# Mutating a minibinder against a ketosteroid isomerase-like enzyme

Target, a ketosteroid isomerase-like enzyme from Cyanophyceae (possibly one domain of it): MNTEWQNRIQEYCEAWTTDSGCPNFDRLETFYAMDSDVVIYDSLPPLEGFTGFAQMRSIYPGLLRLTVSPNQDLQVKLLADGQVAVTAFTSHMAYRFEDGNEFKVNARHTDVWEKRNNQWLIVHEHPSTVINPSRIE

Starting binder, 80 residues: MRKLKLKLKLFPPRTRRDGRLRRYVWAMVQDEDDEVLRFDAFPVDDPADKERFRRFMSEIGVDLSLDEVVASGRKIELEI

Predicted complex (target, then binder):
């Protein structure tokens, strides 16, 4: 497994993780292309997402804590002579909001990265929440 | 027997991709460890979403309408 990519995904998840109510958006900005047409889907309902990183800076009003814990299942596929990467991994995410709302979800993460000036930048992001319903009876 | 909790909250959304500000109700079914088993969002002003909400509630045996959640103005938590 490519250690460089494992470290990059770990740092990406750390930038989302916060116990101070706000993910580190200045750090997150270094992972995203700043193009105005980058599509960033949301992992939580209503799942509409954002166009452009700037829209995403206010994603979770009232958040107190978010923990993003990646699992050890990262896969990376290189395309376009090593200039494009598709990453896939899963995570467990735990949320706490200032109104006492607290919940945990599992998610799959697919990101498309483009190499620009020797930096890897997200040009498309599609997480999905993995909910395995139990019998409710 | 596993105990489940229904949580309902009128959550003011931020502006999304279409530039419109919409109000949503979050509906979550969670286990005792706060793991989410069902999760959806219901815009409050569309008749199709009111019916979709009623279906969600019916599937878990709860008699509650989207209008009632909006009118309460507070977070609702029920053991189911």
């Amino acid at each position: 497994m490519n250690t460089e990519w494992q470290n990059r995904i770990q740092e990406y998840c750390e930038a989302w993780t916060t116990d101070s109510g706000c993910p580190n958006f200045d750090r997150l900005e270094t992972f995203y292309a700043m193009d105005s047409d980058v599509v960033i889907y949301d992992s939580l309902p209503p799942l509409e997402g954002f166009t452009g990183f700037a829209q995403m800076r206010s994603i979770y009003p009232g958040l107190l804590r978010l923990t993003v814990s990646p699992n050890q299942d990262l896969q990376v596929k290189l395309l376009a002579d090593g200039q494009v990467a598709v990453t896939a991994f899963t995570s467990h995410m735990a949320y706490r909001f200032e109104d006492g709302n607290e919940f945990k979800v599992n998610a799959r993460h697919t990101d498309v990265w483009e190499k620009r000036n020797n930096q890897w930048l997200i040009v498309h992001e599609h997480p999905s929440t993995v909910i395995n319903p139990s019998r409710i009876e | 027997m596993r105990k489940l909790k229904l949580k309902l909250k009128l959550f003011p959304p931020r502006t999304r991709r279409d530039g419109r500000l919409r109000r949503y109700v979050w509906a979550m079914v969670q286990d005792e460890d706060d793991e989410v088993l069902r999760f959806d969002a219901f815009p409050v002003d569309d008749p199709a979403d009111k019916e979709r909400f009623r279906r969600f509630m019916s599937e878990i045996g709860v008699d509650l309408s989207l209008d009632e959640v909006v009118a309460s103005g507070r977070k609702i938590e029920l053991e189911i």

The site on the target includes a loop running from Leu44 to Thr51, a strand from Gly100 to Asn106, and nearby Pro61, Phe97 and Asp99. It mixes nonpolar surfaces with acidic side chains and exposed backbone.

Every structure here is predicted, and every effect on binding is a computational judgment of the modelled interface, not a measurement. Each variant is made from and compared with the reference, the best design so far, beginning with the starting binder. All mutations are in the binder.

## Lys7→Leu and Tyr24→Asn

What happens when leucine enters the first strand and asparagine the third?

Result: The pair is computed to be neutral, and the reference stays. Leu7 rests against target Asn101, giving up lysine's hydrogen bonds to that residue and the Glu102 backbone. The short Asn24 loses tyrosine's hydrogen bond to target Glu48 and only grazes Pro46. New contacts from binder Phe11 and Pro12 may compensate.

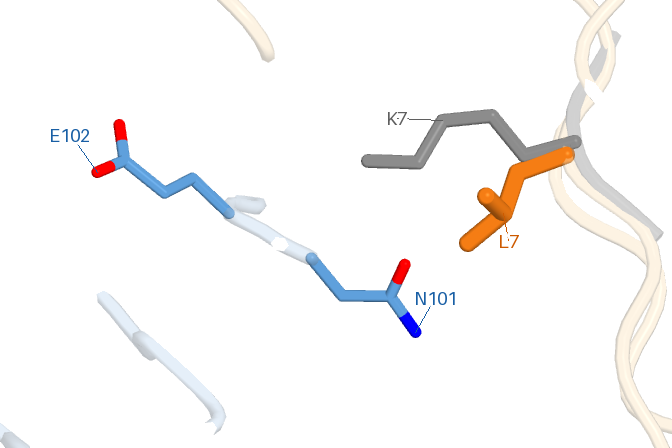
Lys7→Leu beside target Asn101 and Glu102, with the old side chain gray, the new one orange and target residues blue. Throughout, dashed lines are the polar contacts of just the one model drawn; the text goes by what most predictions agree on, which may be fewer bonds.

## Tyr24→Phe

What does removing this third-strand hydroxyl do?

Result: The computed effect is neutral, so Tyr24 remains. Phenylalanine keeps the ring against target Pro46 but cannot hydrogen-bond to Glu48. That bond appears to contribute little here.

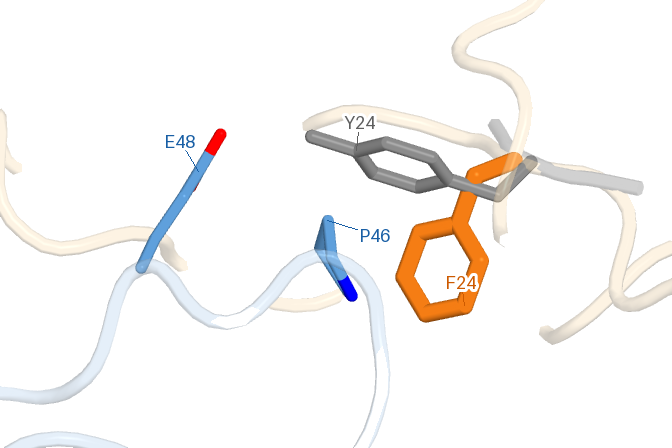
Tyr24→Phe with target Pro46 and Glu48.

## Phe39→Tyr

What does adding a hydroxyl in the fourth strand do?

Result: This mutation is computed to be unfavorable and is dropped. Phe39 lies against target Leu44, Pro45 and Phe103. Tyrosine keeps the Leu44 and Pro45 contacts and hydrogen-bonds to target Thr129 and the Ser43 backbone, but leaves Phe103. Binder Trp26 also loses target Phe97. The new polar bonds apparently do not repay the disturbed nonpolar packing.

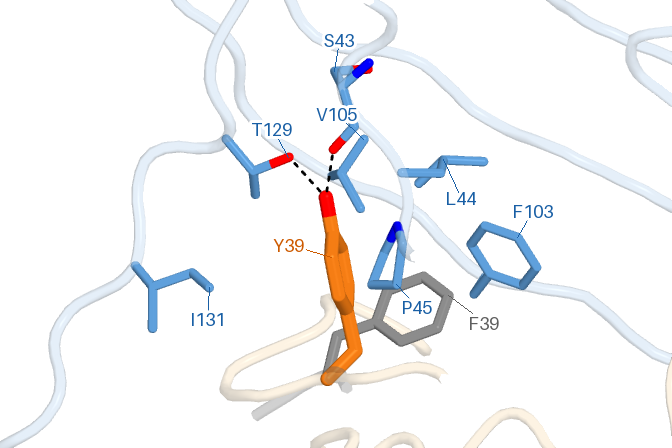
Phe39→Tyr among target Ser43, Leu44, Pro45, Phe103 and Thr129.

## Phe11→Glu and Glu35→Asp

How does the binder fare with a new acid in one loop and a shorter acid in another?

Result: Together they are computed to be neutral, and the reference is unchanged. Glu11 gives up phenylalanine's contact with target Pro61 and sits near the like-charged Asp99, while binder Pro12 picks up Pro61. Asp35 trades glutamate's hydrogen bond to target His92, and its packing with His92 and Lys104, for a salt bridge to Arg135.

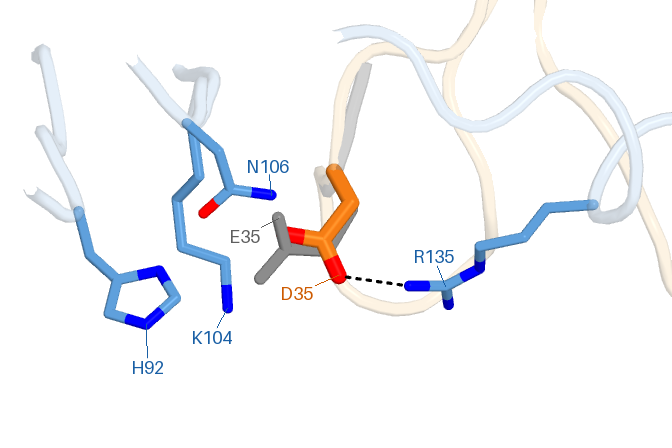
Glu35→Asp with target His92, Lys104 and Arg135.

## Asp34→Tyr and Arg38→Tyr

What follows when tyrosines replace charged residues in a loop and the fourth strand?

Result: The variant is computed to make no real difference and is set aside. Tyr34 removes a negative charge near target Glu102, lies along Glu102 and Lys104, and preserves the backbone hydrogen bond to Lys104. Tyr38 settles against target Ile136, which arginine only brushes. These added contacts bring no predicted gain.

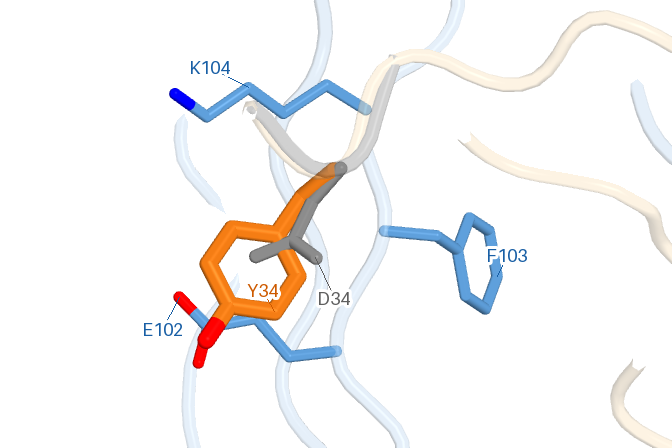
Asp34→Tyr beside target Glu102, Phe103 and Lys104.

## Val36→Phe and Lys75→Asp

What comes of enlarging one loop residue and reversing the charge of another?

Result: The combination is computed to be unfavorable, so neither mutation is kept. Phe36 still meets target Phe103 and Val105 and reaches Ile131, but its backbone hydrogen bond moves from Lys104 to Asn132. Binder Asp33 loses its bond to Lys104 too. Asp75 replaces lysine's hydrogen bond to the target Asp99 backbone with a like charge near that residue. Either disturbed backbone pairing or repulsion could be responsible.

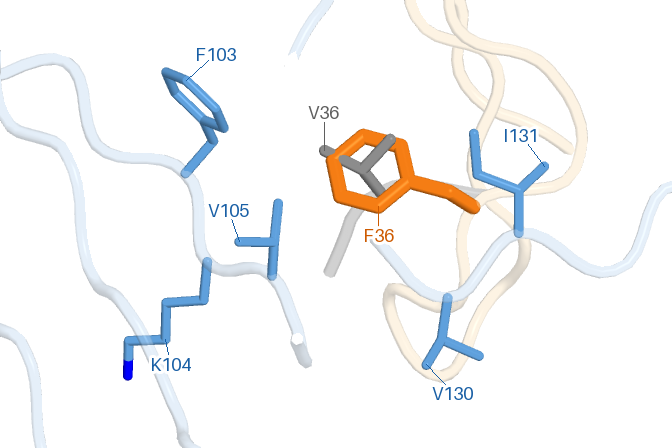
Val36→Phe with target Phe103, Lys104, Val105 and Ile131.

## Phe11→Glu

How does this loop mutation behave alone?

Result: It is computed to be favorable, and the variant becomes the reference. Glu11 again loses the contact with target Pro61 and lies near Asp99, while the backbone of binder Arg17 gains a hydrogen bond to target Gln55. The local contacts do not explain the benefit. The comparison with the earlier pair suggests that Glu35→Asp cancels it.

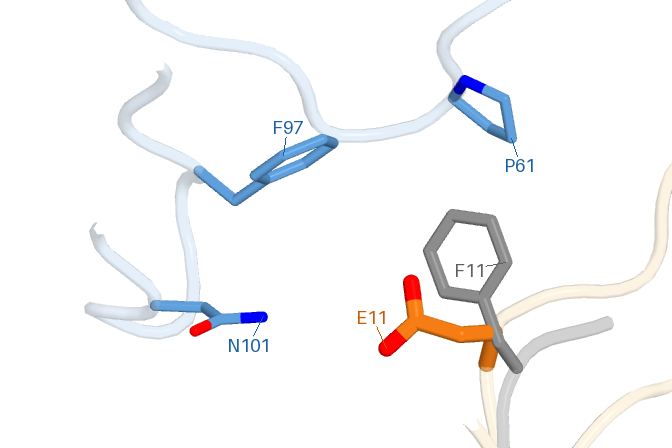
Phe11→Glu near target Pro61, Phe97 and Asn101.

## Arg38→His and Phe39→Tyr

What happens when these fourth-strand neighbors change together?

Result: The computed effect is unfavorable, and the reference holds. His38, like arginine, only skims target Ile131. Tyr39 again loses target Phe103, this time without new hydrogen bonds, and binder Trp26 loses target Leu44. Since Phe39→Tyr is also unfavorable alone, it is the likelier cause.

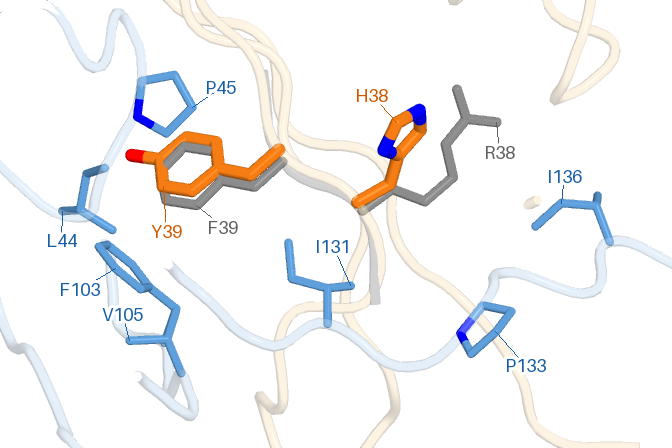
Phe39→Tyr and Arg38→His with target Leu44, Pro45, Phe103 and Ile131.

## Pro12→Val and Arg17→Met

How do valine and methionine fare at these loop positions?

Result: They are computed to be neutral and are not carried forward. Val12 meets target Pro61 as proline does. Met17 lacks arginine's hydrogen bonds to target Thr51 and Gln55, but keeps Gly49 and Phe50 and adds Val39 and Tyr41. Nonpolar contact may be standing in for the lost bonds.

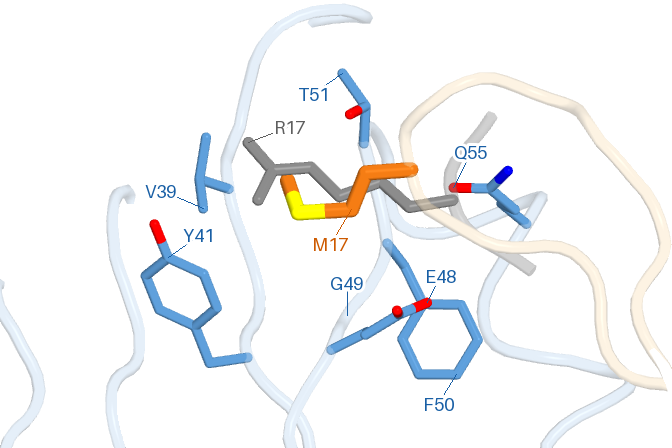
Arg17→Met among target Val39, Tyr41, Gly49, Phe50, Thr51 and Gln55.

## Ala41→Leu and Ile60→Thr

What is the effect of a larger side chain in the fourth strand and a more polar one in the helix?

Result: This variant is computed to be strongly unfavorable and is discarded. Ala41 fits against target Pro45 and Pro46, whereas leucine retains only Pro45. Binder Lys9 and Arg17 also lose packing with target Asp99 and Gly49, respectively. Position 60 has no consistent target contact either way. Leucine may crowd the proline loop, or threonine may weaken the binder's own fold; the pair cannot separate these possibilities.

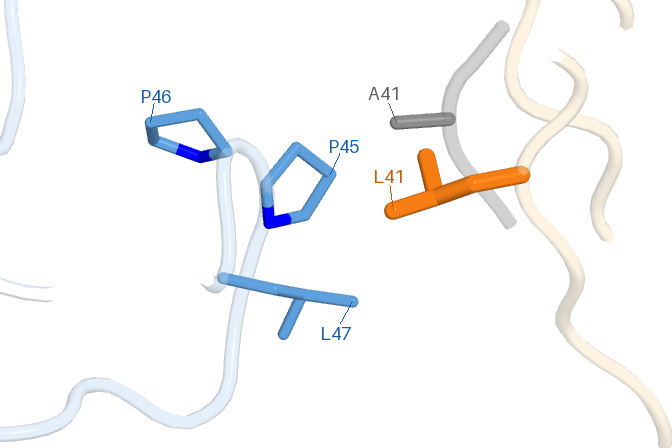
Ala41→Leu against target Pro45, Pro46 and Leu47.

## Gln30→Tyr and Arg38→Ile

What do tyrosine in the third strand and isoleucine in the fourth bring?

Result: The pair is computed to be unfavorable, leaving the reference in place. Gln30 hydrogen-bonds to the target Glu102 backbone and touches Phe103, while Tyr30 finds no stable partner. Ile38 stays as marginal to target Ile131 as arginine. The bulky ring may fit poorly, though neither mutation is isolated.

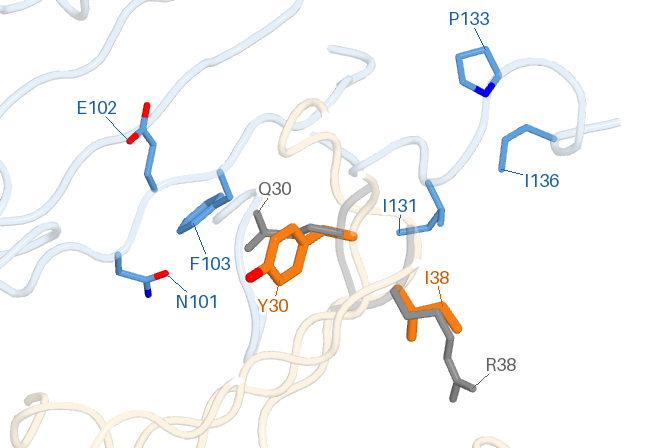
Gln30→Tyr and Arg38→Ile with target Glu102, Phe103 and Ile131.

## Arg16→Met and Trp26→Arg

What if an arginine leaves the second strand and another enters the third?

Result: The computed outcome is neutral, and the reference stands. Met16 keeps contact with target Pro46 and Glu48 but loses the salt bridges to Asp42 and Glu48. Arg26 preserves tryptophan's hydrogen bond to the target Pro45 backbone, without its packing against Leu44, Phe97 and Phe103. Gains elsewhere, including a salt bridge from binder Arg14 to target Asp42, may offset these losses.

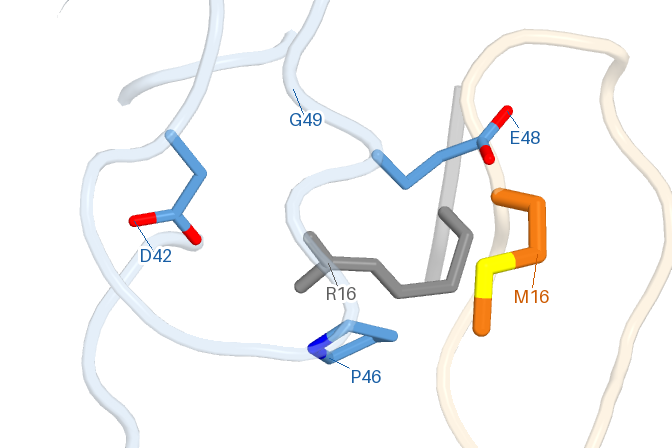
Arg16→Met with target Asp42, Pro46 and Glu48.

## Asp34→Leu and Lys75→Leu

What happens when leucine replaces both of these charged loop residues?

Result: The variant is computed to be favorable and becomes the reference, carrying Glu11 with it. Leu34 removes the like charge near target Glu102, lies against Glu102 and Lys104, and keeps the backbone bond to Lys104. Leu75 rests on target Asn101, which lysine only grazes in the preceding reference. Closer packing may help, but the credit cannot be divided. Charge relief may not be enough, since the Tyr34 variant offers it too and is neutral.

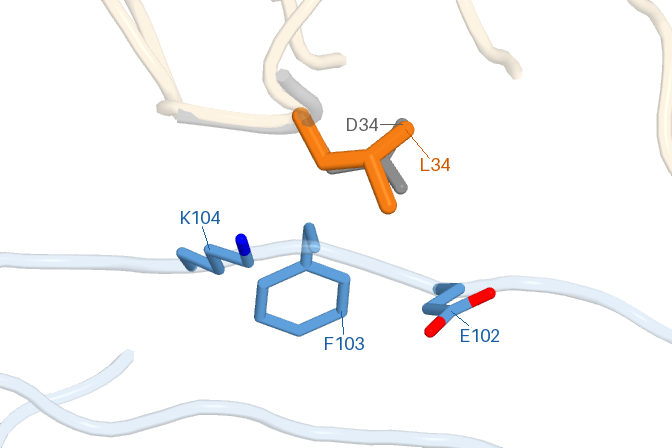
Asp34→Leu beside target Glu102, Phe103 and Lys104.

## Tyr24→Phe and Trp26→Arg

How do these two third-strand mutations behave in combination?

Result: They are computed to be strongly unfavorable, and both are dropped. Phe24 keeps target Pro46. Arg26 touches target Phe97 but loses Leu44, Phe103 and the hydrogen bond to the Pro45 backbone. Binder Pro12, Arg14 and Leu75 lose contacts as well. Each mutation appears earlier in a neutral variant, so the cost seems to depend on context, perhaps on whether residue 26 still bonds to Pro45.

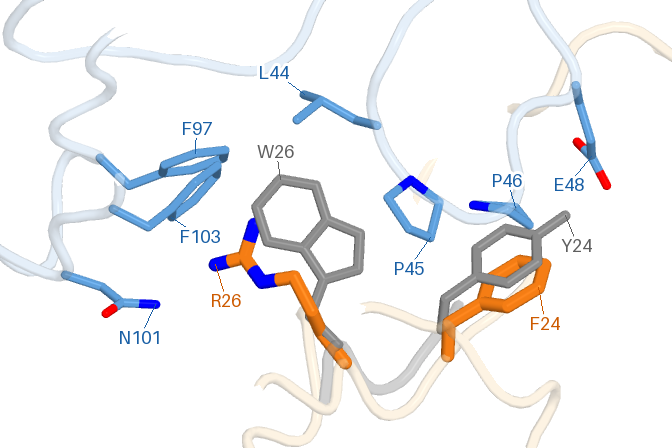
Trp26→Arg and Tyr24→Phe with target Leu44, Pro45, Pro46, Phe97 and Phe103.

## Met28→Phe and Val36→Met

What comes of larger nonpolar residues in the third strand and the following loop?

Result: This pair is computed to be unfavorable and is not retained. Phe28 meets target Phe103 as methionine does, and Met36 preserves valine's contacts with Phe103 and Val105 and its backbone bond to Lys104. Binder Glu35 loses its packing with target His92. The contacts explain little, although both variants that enlarge Val36 fare worse, which hints at limited room.

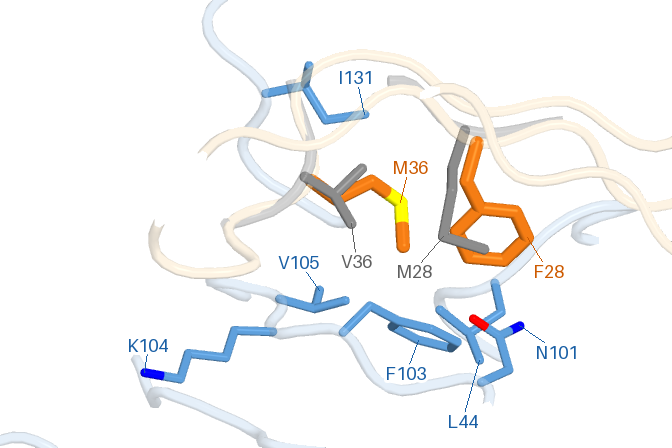
Val36→Met and Met28→Phe around target Phe103, Lys104 and Val105.

## Lys9→Ala and Gln30→Val

What follows from shortening side chains in the first and third strands?

Result: The computed effect is favorable, making this variant the reference. Ala9 gives up lysine's salt bridge and packing with target Asp99. Val30 loses glutamine's hydrogen bond to the target Glu102 backbone and only brushes Phe103. Elsewhere, binder Arg17, Tyr24 and Leu75 gain contacts with target Val39, Glu48 and Asp99, respectively, while Leu34 loses its packing with Lys104. Smaller side chains may let the binder settle better, and valine generally suits strands, but neither mutation is tested alone.

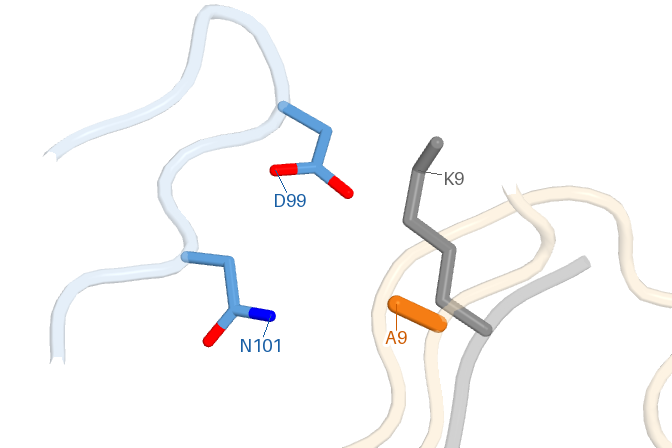
Lys9→Ala near target Asp99 and Asn101.

## The final design

The best design overall carries Lys9→Ala, Phe11→Glu, Gln30→Val, Asp34→Leu and Lys75→Leu. It is computed to be far more favorable than the starting binder, and its interface is predicted with confidence.

Final binder: MRKLKLKLALEPPRTRRDGRLRRYVWAMVVDEDLEVLRFDAFPVDDPADKERFRRFMSEIGVDLSLDEVVASGRLIELEI

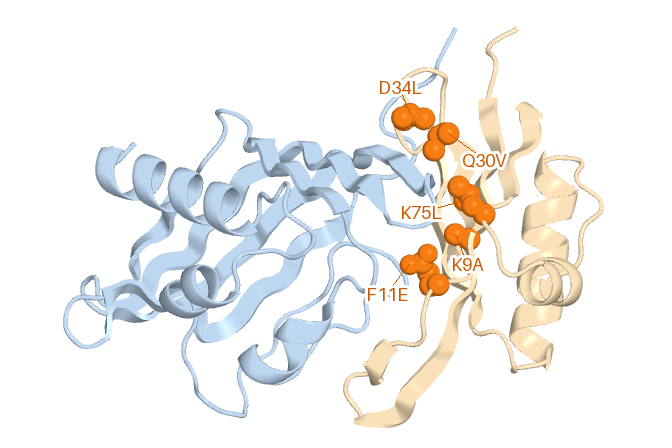
The whole final complex, with the target pale blue, the binder pale orange and side chains that differ from the start as orange spheres.

## What does this target want from a binder?

The predictions favor nonpolar cover for target Leu44, Pro45, Pro46 and Phe103. In the binder, that means phenylalanine at 39, a small alanine at 41, methionine at 28 and tryptophan at 26, which also hydrogen-bonds to the Pro45 backbone. They also favor keeping the backbone bonds from binder residues 34 and 36 to target Lys104, with compact valine at 36 and, more tentatively, glutamate at 35 reaching target His92.

Around this core, the predictions favor leucines at binder positions 34 and 75 as a pair, and alanine at 9 with valine at 30 as another. Glutamate at 11 is favored for reasons the contacts leave unclear. Binder positions 7, 12, 16, 17 and 24 appear more tolerant.

The clearest thing to avoid is tyrosine at binder position 39. Extra bulk at 28, 30, 36 or 41, threonine at 60 and aspartate at 75 are suspect, though each is seen only alongside another mutation, and arginine at 26 is risky. On this target, an added hydrogen bond or salt bridge is no guarantee of better predicted binding.